# Exploring a minibinder for a bacterial peroxiredoxin

The target is a bacterial glutathione-dependent peroxiredoxin.

Target sequence: MKTIGDRVPDVTFRTRANGEWKNVTTADLFAGKTVVLFALPGAFTPTCSSTHLPGYLTRGDALREAGVDEILCLSVNDSFVMNAWAKDQGIDDEIVMVPDGNGEFSEGMGMLVDKQDLGFGKRSWRYSMLVRDGVIEKIFAEDRNAAGDPFKVSDVETMLGYLKGKKAAA

Starting binder sequence: MKEMTKEQKRSFRRYLKRKVKRMQKANNGKLTREDIKELYKKGYNYLHQYVKDKKEFYKYMDKALREIMQ

Predicted starting complex, target first:
Amino acid sequence: MKTIGDRVPDVTFRTRANGEWKNVTTADLFAGKTVVLFALPGAFTPTCSSTHLPGYLTRGDALREAGVDEILCLSVNDSFVMNAWAKDQGIDDEIVMVPDGNGEFSEGMGMLVDKQDLGFGKRSWRYSMLVRDGVIEKIFAEDRNAAGDPFKVSDVETMLGYLKGKKAAA
Amino acid sequence: MKEMTKEQKRSFRRYLKRKVKRMQKANNGKLTREDIKELYKKGYNYLHQYVKDKKEFYKYMDKALREIMQ
Repeated sequence: MKTIGDRVPDVTFRTRANGEWKNVTTADLFAGKTVVLFALPGAFTPTCSSTHLPGYLTRGDALREAGVDEILCLSVNDSFVMNAWAKDQGIDDEIVMVPDGNGEFSEGMGMLVDKQDLGFGKRSWRYSMLVRDGVIEKIFAEDRNAAGDPFKVSDVETMLGYLKGKKAAA
Repeated sequence: MKEMTKEQKRSFRRYLKRKVKRMQKANNGKLTREDIKELYKKGYNYLHQYVKDKKEFYKYMDKALREIMQ
């Protein structure tokens, strides 16, 4: 499992945009940037669609004011699903959808979990992280021992609290 | 308690304003009927957690959009 100080997994994502396939690498997403990534069990699913993503979408201005260059949403879904979900959620350029359809990034993070009881197969656990130039500074992962689908620490307000606390201390 | 903070309200207004400007740019400075429906859908995606019912939601959205468009 990746921890603070580790580099994010080196993977390639198959993305679909404007009728074309494009390979997007970890370096394309993280190199030289301050990135907030939030990951969730699936596009179109209830908590993801009702609360997790809308929070990061609406509060994106506060994240950018705190020094965040890019906001990424990762799910174990293909690019067609992620693109449709972005459209449904009204995303233009505020959030970069990261289709981890093969689960490689999630596995490399130690965040790939079995959701077969919901009929989902393997999916990402719910977490958020702050990454600077590909190096993990902070992870807010939901408690794996908690029942159901917890959403307590990976929300945008927790991330903003961390970022603001760090700025005040500096 | 489910009230938005001052900062959350500011973010929401800025988010809506950005969407309105993008829609106006795409439609020669005007909002279509479908643009307005989309704005309310986008607004509900965030506000549903902070309003007790649809009446309060529409009241808040109507006020926010009036202020953005004046």

Every structure and binding outcome described here is a computational prediction, not a measurement.

## Step 1

What does tyrosine do in place of both Ser11 and Lys41 of the binder? Ser11, on helix 1, hydrogen-bonds to target Arg59 and Asp61; Lys41, on helix 2, forms a salt bridge with target Asp88.

Result: The variant ranks far worse, so the starting design remains the parent sequence, the best so far. No reliable binding position emerges to show which substitution is responsible.

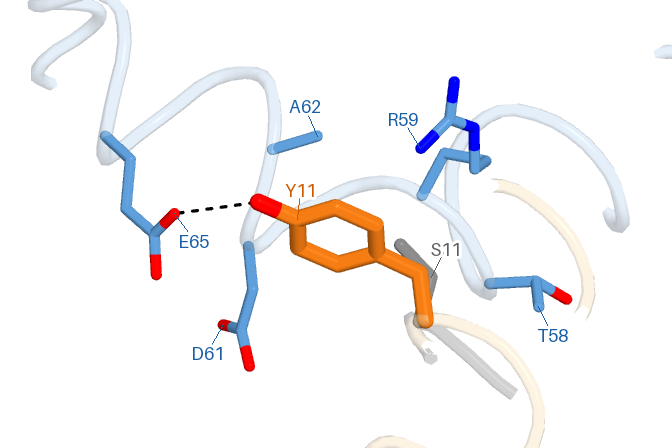
Tyrosine (orange) in place of Ser11 (gray), with target Thr58, Arg59 and Asp61 (blue). Each close-up shows one of several predicted models, with close polar atoms joined by dashes; the text follows the consensus of the predictions, so the two can differ.

## Step 2

What about glutamate in place of Lys6, serine in place of Arg14 and phenylalanine in place of Tyr46? Lys6 has no lasting contact, Arg14 pairs with target Asp61 and Glu65, and Tyr46 rests against target Gly55 and Thr58.

Result: The predicted effect is negative. Phe46 meets target Thr58 and Arg59, while Ser14 only hydrogen-bonds to target Asp61. Lost salt bridges, including binder Arg10's to target Glu65, may contribute.

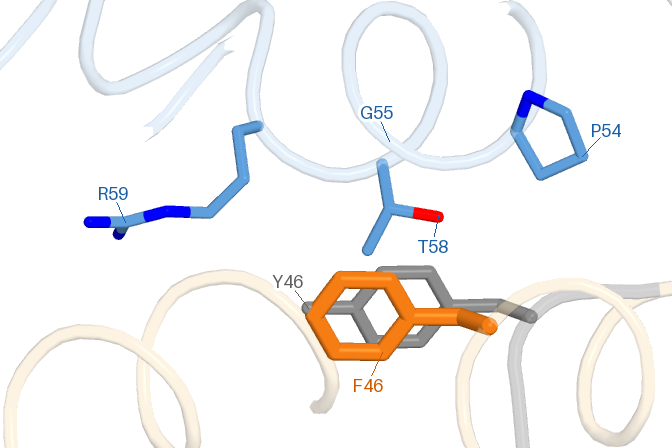
Phenylalanine in place of Tyr46, near target Gly55, Thr58 and Arg59.

## Step 3

How does helix 1 fare with tryptophan in place of Glu7, tyrosine in place of Lys19 and histidine in place of Arg22? Glu7 pairs with target Lys164, and the basic residues engage the target's acidic loop, Asp92 to Glu94.

Result: The variant is predicted to bind much more weakly. It cannot be placed reliably, though the loss of complementary charges is a plausible cause.

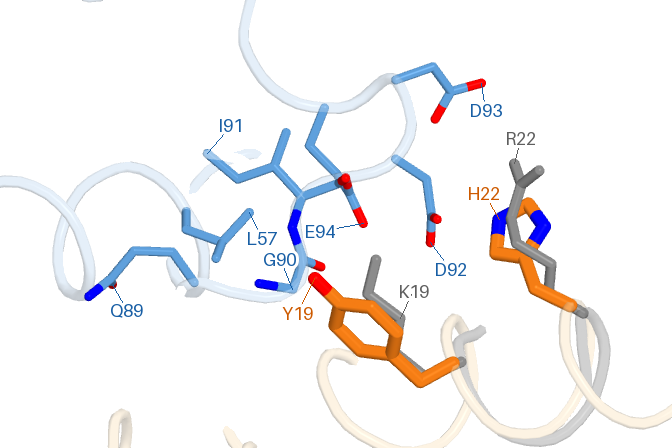
Tyrosine and histidine in place of Lys19 and Arg22, overlaid on the parent structure near target Asp92 and Glu94.

## Step 4

What happens with phenylalanine in place of both Arg13 and Glu38? Neither original residue consistently touches the target.

Result: This is predicted to improve binding and becomes the parent sequence. Phe38, on helix 2, lies against target Gly90, and binder Lys42 gains contacts with target Asp88 and Gln89. Phe13 has no steady partner. Glycine leaves backbone accessible to a flat ring, so Phe38 is the likelier contributor, although neither substitution is tested alone.

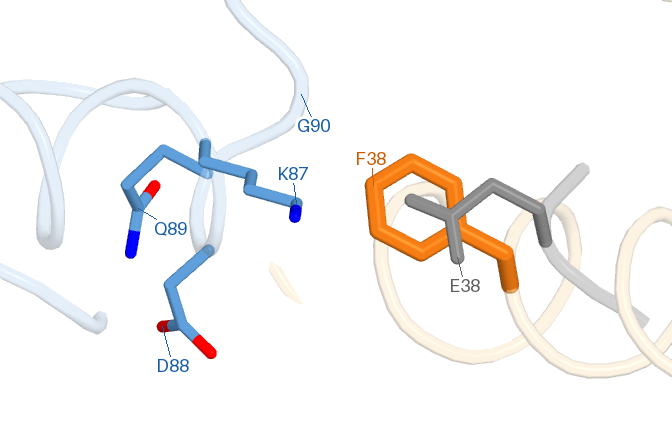
Phenylalanine in place of Glu38, beside target Asp88, Gln89 and Gly90.

## Step 5

What follows from valine in place of Arg10, asparagine in place of Arg14 and tyrosine in place of Asn45? Both arginines pair with target Glu65, Arg14 also with target Asp61, and Asn45 touches target Pro54.

Result: The design ranks worse. Tyr45 reaches target Ser50 and Pro54, but Val10 loses contact and Asn14 only grazes target Asp61. Removing both positive charges beside this acidic patch may be the cost.

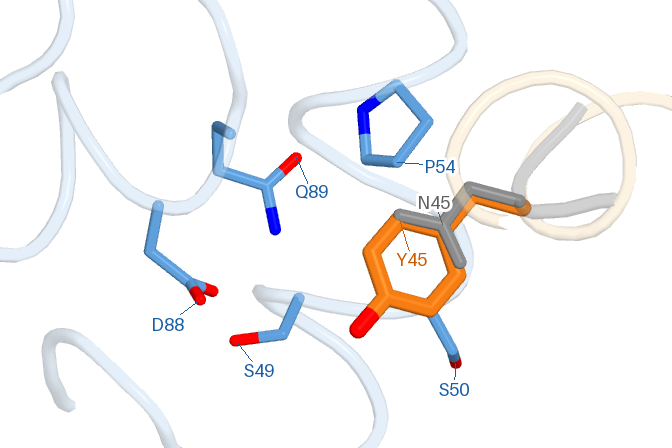
Tyrosine in place of Asn45, near target Ser50 and Pro54.

## Step 6

What is the effect of isoleucine in place of Gln8 and serine in place of Gly43? Gln8 touches target Arg59 and hydrogen-bonds to target Glu157; Gly43 has no steady target contact.

Result: The pair is predicted to diminish binding sharply. Ile8 still touches target Arg59, but the hydrogen bond goes, as does packing by binder Arg18 and Asn45. Serine might disturb helix 2, though the two effects cannot be separated.

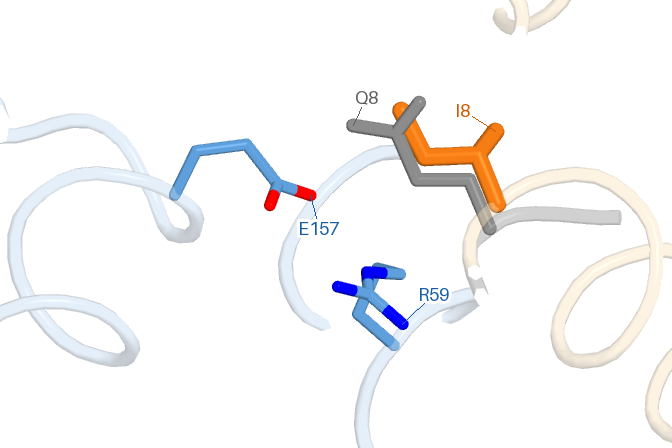
Isoleucine in place of Gln8, with target Arg59 and Glu157.

## Step 7

What about glycine in place of Ser11, phenylalanine in place of Tyr15 and isoleucine in place of Phe38? Ser11 hydrogen-bonds to target Arg59 and Asp61, Tyr15 covers target Leu57 and Thr58, and Phe38 meets target Gly90.

Result: The predicted effect is strongly negative. Phe15 preserves the ring's contacts, but Gly11 merely brushes target Thr58 and Ile38 loses touch, making those two the likelier causes.

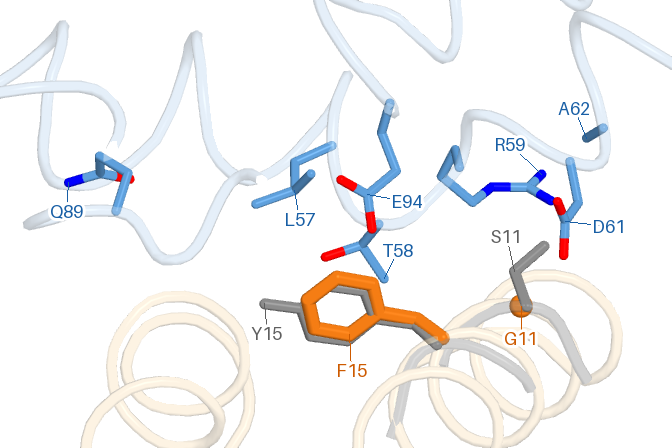
Glycine and phenylalanine in place of Ser11 and Tyr15, near target Leu57, Thr58 and Arg59.

## Step 8

How do glutamine in place of Ser11, serine in place of Phe12, tyrosine in place of Arg18 and methionine in place of Tyr46 fare? Ser11 engages target Arg59 and Asp61, both original rings touch target Thr58, and Arg18 pairs with target Glu94.

Result: The variant ranks far worse. No dependable complex is modelled, so blaming the loss of rings around target Thr58 remains a guess.

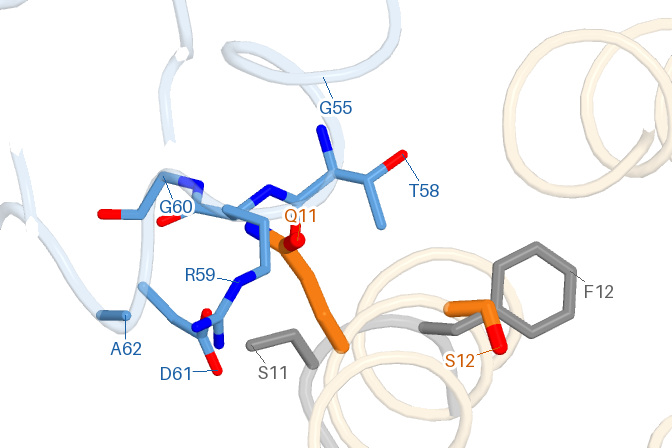
Glutamine and serine in place of Ser11 and Phe12, overlaid on the parent structure near target Thr58 and Arg59.

## Step 9

What comes of threonine in place of both Met1 and Tyr15, tyrosine in place of Glu7 and alanine in place of Arg22? Met1 has no steady partner, Glu7 hydrogen-bonds to target Arg59, Tyr15 covers target Leu57 and Thr58, and Arg22 pairs with target Asp92.

Result: These substitutions are predicted to impair binding severely. The binder's placement is too uncertain for contacts to explain why.

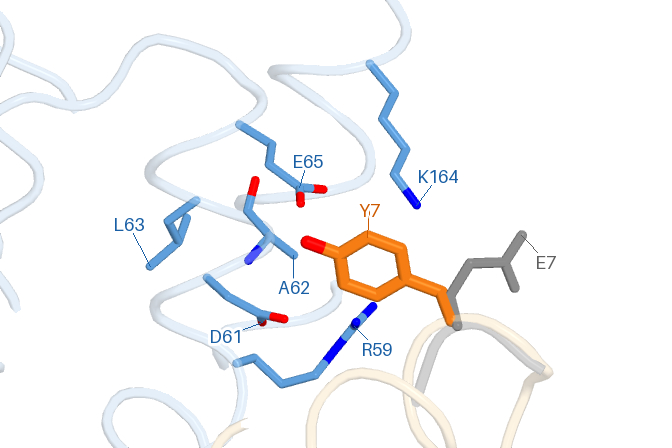
Tyrosine in place of Glu7, overlaid on the parent structure near target Arg59, Glu65 and Lys164.

## Step 10

What changes with aspartate in place of both Glu7 and Ser11, plus asparagine in place of Arg14? Glu7 and Ser11 hydrogen-bond to target Arg59, while Arg14 bridges to target Asp61 and Glu65.

Result: Predicted binding is about the same, and the parent sequence stays. Asp7 pairs with target Lys164. Asp11 forms a salt bridge with target Arg59 but sits near the like-charged target Asp61, which Asn14 hardly reaches. Gains and losses may cancel.

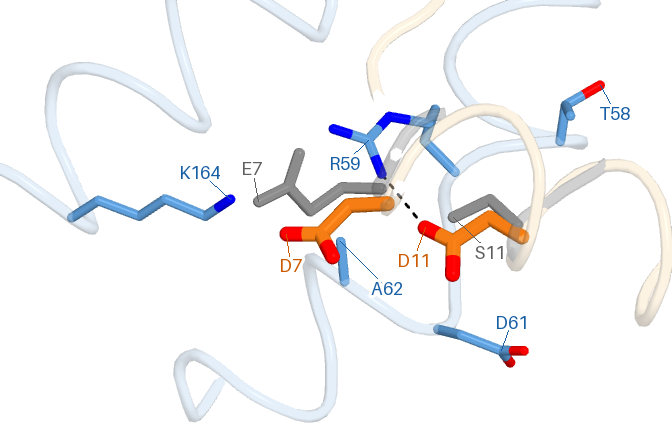
Aspartate in place of Glu7 and Ser11, with target Arg59, Asp61 and Lys164.

## Step 11

What if aspartate in place of Ser11 and asparagine in place of Arg14 come with phenylalanine in place of both Tyr15 and Tyr46? Ser11 and Arg14 both contact target Asp61, and both tyrosines touch target Thr58.

Result: The combination is predicted to boost binding and becomes the parent sequence. Asp11 pairs with target Arg59, and binder Arg18 with target Asp61. Phe15 covers target Leu57 and Thr58, while Phe46 meets target Thr58 and Arg59. Comparison with step 10 suggests that rings without hydroxyls suit this patch, though position 7 also differs.

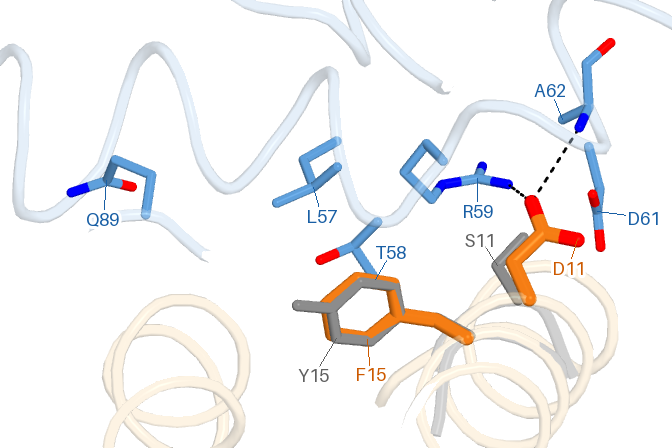
Aspartate and phenylalanine in place of Ser11 and Tyr15, near target Leu57, Thr58 and Arg59.

## Step 12

How does isoleucine in place of Gln8 fare alongside asparagine in place of Asp35? Gln8 touches target Arg59 and hydrogen-bonds to target Glu157; Asp35 has no lasting target contact.

Result: The variant is predicted to bind more weakly. Ile8 retains only the contact with target Arg59, and binder Asp11 loses a hydrogen bond to the backbone of target Ala62. The contacts do not settle the cause.

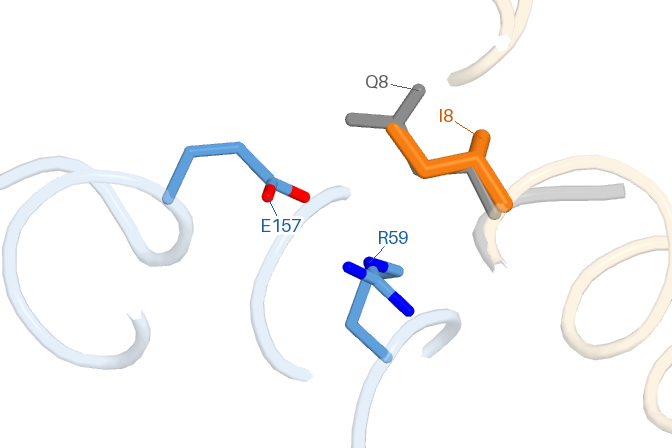
Isoleucine in place of Gln8, beside target Arg59 and Glu157.

## Step 13

What about isoleucine in place of both Gln8 and Lys42, with arginine in place of Lys21? Gln8 contacts target Arg59 and Glu157, Lys42 contacts target Asp88 and Gln89, and Lys21 has no steady partner.

Result: This design ranks better and becomes the parent sequence. Ile8 leans on target Arg59, Ile42 skims the target from Asp88 to Gly90, and Arg21 stays unengaged. Binder Lys41 gains a hydrogen bond to the backbone of target Asp88, and Phe46 reaches target Gly55. Helix 2 may sit more snugly, but no single substitution can take the credit.

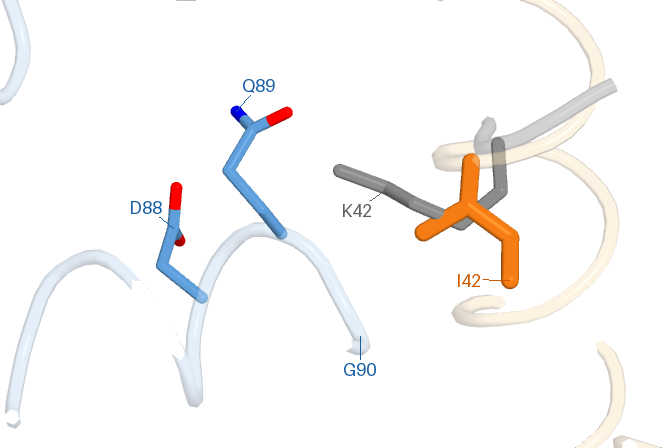
Isoleucine in place of Lys42, near target Asp88, Gln89 and Gly90.

## Step 14

What happens with tryptophan in place of Ile8, isoleucine in place of Phe15, histidine in place of Lys19 and arginine in place of Phe46? Ile8 touches target Arg59, both phenylalanines touch target Thr58, and Lys19 pairs with target Asp92 and Glu94.

Result: The predicted effect is negative. Trp8 reaches target Thr58, but Ile15 and Arg46 leave it, and His19 makes no salt bridges. Lost ring packing and charge pairing probably outweigh the new contacts.

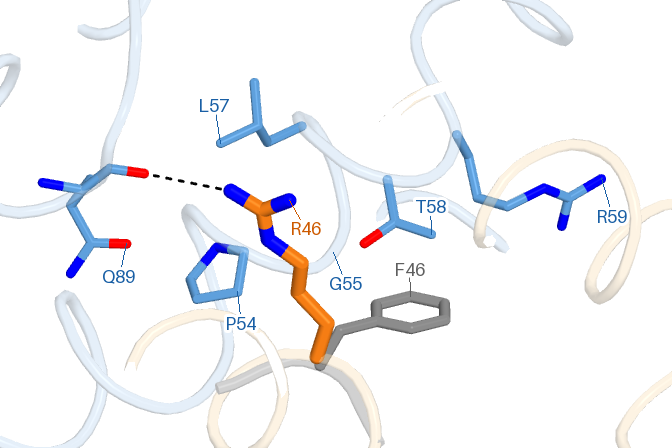
Arginine in place of Phe46, with target Pro54, Leu57, Thr58 and Gln89.

## Step 15

How about serine in place of Asp11, methionine in place of both Phe12 and Arg18, and leucine in place of Lys41? Phe12 touches target Thr58; Asp11, Arg18 and Lys41 pair with target Arg59, Asp61 and Asp88, respectively.

Result: The set is predicted to diminish binding. Met12 still touches target Thr58 and Ser11 hydrogen-bonds to target Arg59, but the salt bridges disappear, a plausible reason for the decline.

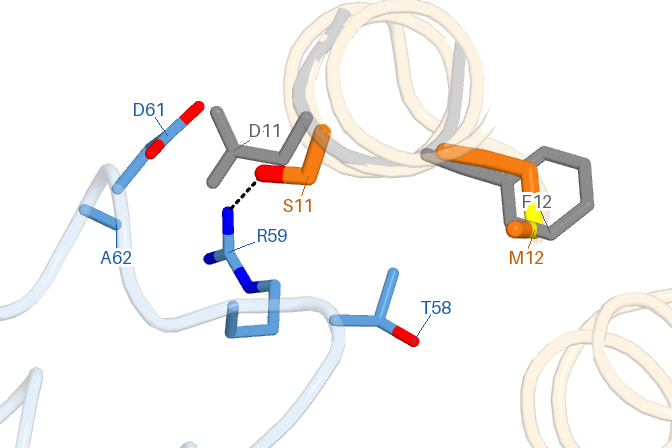
Serine and methionine in place of Asp11 and Phe12, near target Thr58, Arg59 and Asp61.

## Step 16

What do leucine in place of Ile8, glycine in place of Asp11, histidine in place of Phe15 and glutamate in place of Asn45 do? Ile8 and Asp11 contact target Arg59, Phe15 covers target Leu57 and Thr58, and Asn45 touches target Pro54.

Result: The design ranks far worse. Leu8 stays on target Arg59, but Gly11 loses it, His15 loses target Thr58, and Glu45 approaches the negative target Asp88. Thinner packing and repulsion may both contribute.

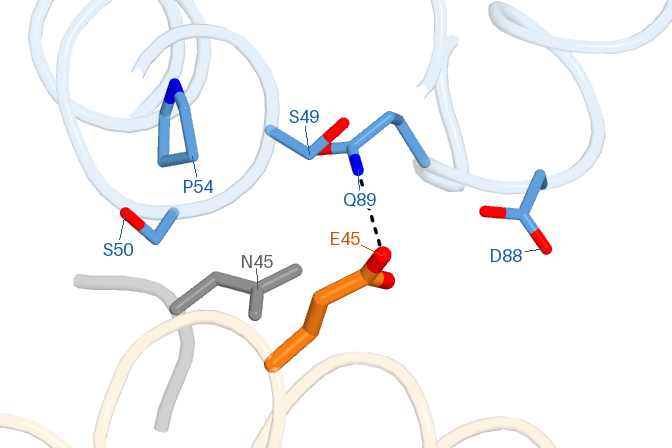
Glutamate in place of Asn45, near target Pro54, Asp88 and Gln89.

## Step 17

What follows from valine in place of Ile8 and phenylalanine in place of Lys19? Ile8 touches target Arg59, while Lys19 engages the target's Gly90 backbone, Asp92 and Glu94.

Result: The pair is predicted to impair binding greatly. Val8 scarcely reaches the target. Phe19 rests on target Gly90 without pairing with the acids, and binder Arg22 lets go of target Asp92. This loop appears to prefer a positive partner.

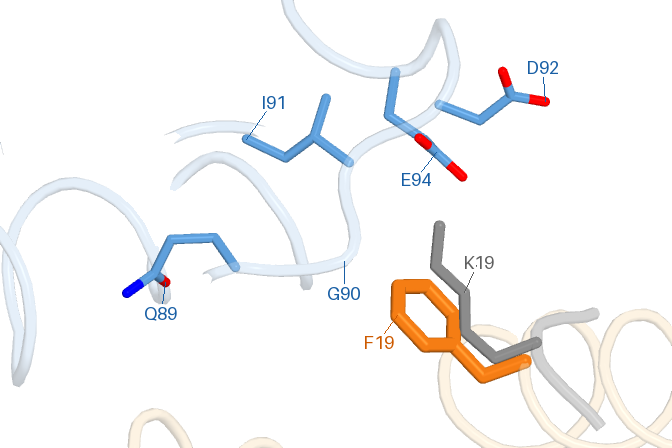
Phenylalanine in place of Lys19, beside target Gly90, Asp92 and Glu94.

## Step 18

How do asparagine in place of Arg22, isoleucine in place of Phe38 and histidine in place of Phe46 fare? Arg22 pairs with target Asp92, Phe38 covers target Asp88 and Gly90, and Phe46 meets target Gly55, Thr58 and Arg59.

Result: The predicted effect is strongly negative. Asn22 hydrogen-bonds to target Asp92 and His46 to target Pro54 and Thr58, while Ile38 again loses contact. The new hydrogen bonds apparently cannot replace the salt bridge and nonpolar packing.

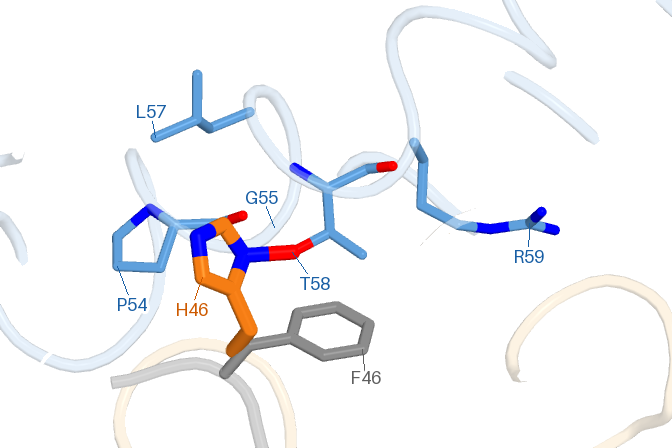
Histidine in place of Phe46, with target Pro54, Leu57 and Thr58.

## Step 19

What about methionine in place of Ile8, serine in place of Asp11, leucine in place of Phe38 and isoleucine in place of Lys41? Ile8 and Asp11 contact target Arg59; Phe38 and Lys41 contact target Asp88.

Result: The variant is predicted to bind much more weakly. Met8 reaches target Glu157, but neither Leu38 nor Ile41 holds target Asp88, and binder positions 11 and 18 lose their salt bridges. Losses on both helices probably add up.

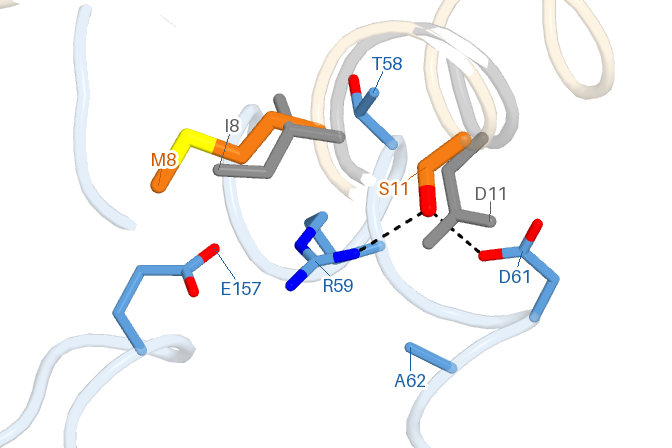
Methionine and serine in place of Ile8 and Asp11, near target Arg59, Asp61 and Glu157.

## The design and its lessons

The best design comes from step 13 and ranks far better than the start. It carries the substitutions of steps 4, 11 and 13: Ile8, Asp11, Phe13, Asn14, Phe15, Arg21, Phe38, Ile42 and Phe46.

Final sequence: MKEMTKEIKRDFFNFLKRKVRRMQKANNGKLTREDIKFLYKIGYNFLHQYVKDKKEFYKYMDKALREIMQ

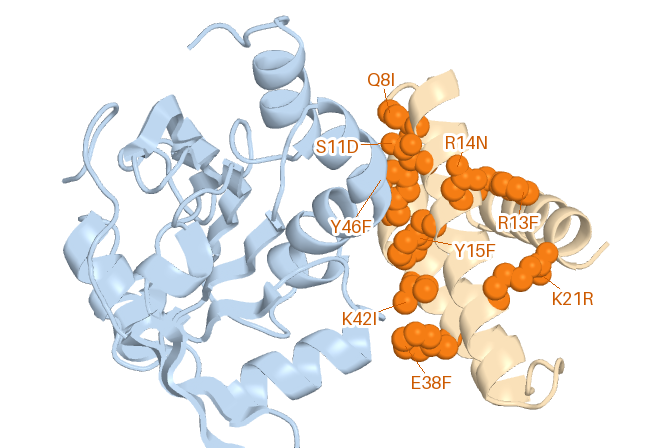
The final complex, with the target pale blue, the binder pale orange and side chains that differ from the start as orange spheres.

The predictions favor an aromatic center, with binder Phe12, Phe15 and Phe46 gathered around target Thr58, plus Phe38 over target Asp88 and Gly90. Binder Ile8 adds packing against target Arg59, while Asn45 and His48 meet target Pro54 and Ser50.

Around that center, they favor complementary charges. Binder Glu7 and Asp11 face target Arg59. Binder Arg10, Arg18 and Lys41 pair with target Glu65, Asp61 and Asp88, respectively, and binder Lys19 and Arg22 hold the target's acidic loop at Asp92 and Glu94.

They disfavor glycine at binder position 11, aliphatic replacements for Phe38, an acid at 45, and losing the rings at 15 and 46 or the positive charges at 19, 22 and 41. Because every step combines substitutions, these preferences are inferred from patterns across variants.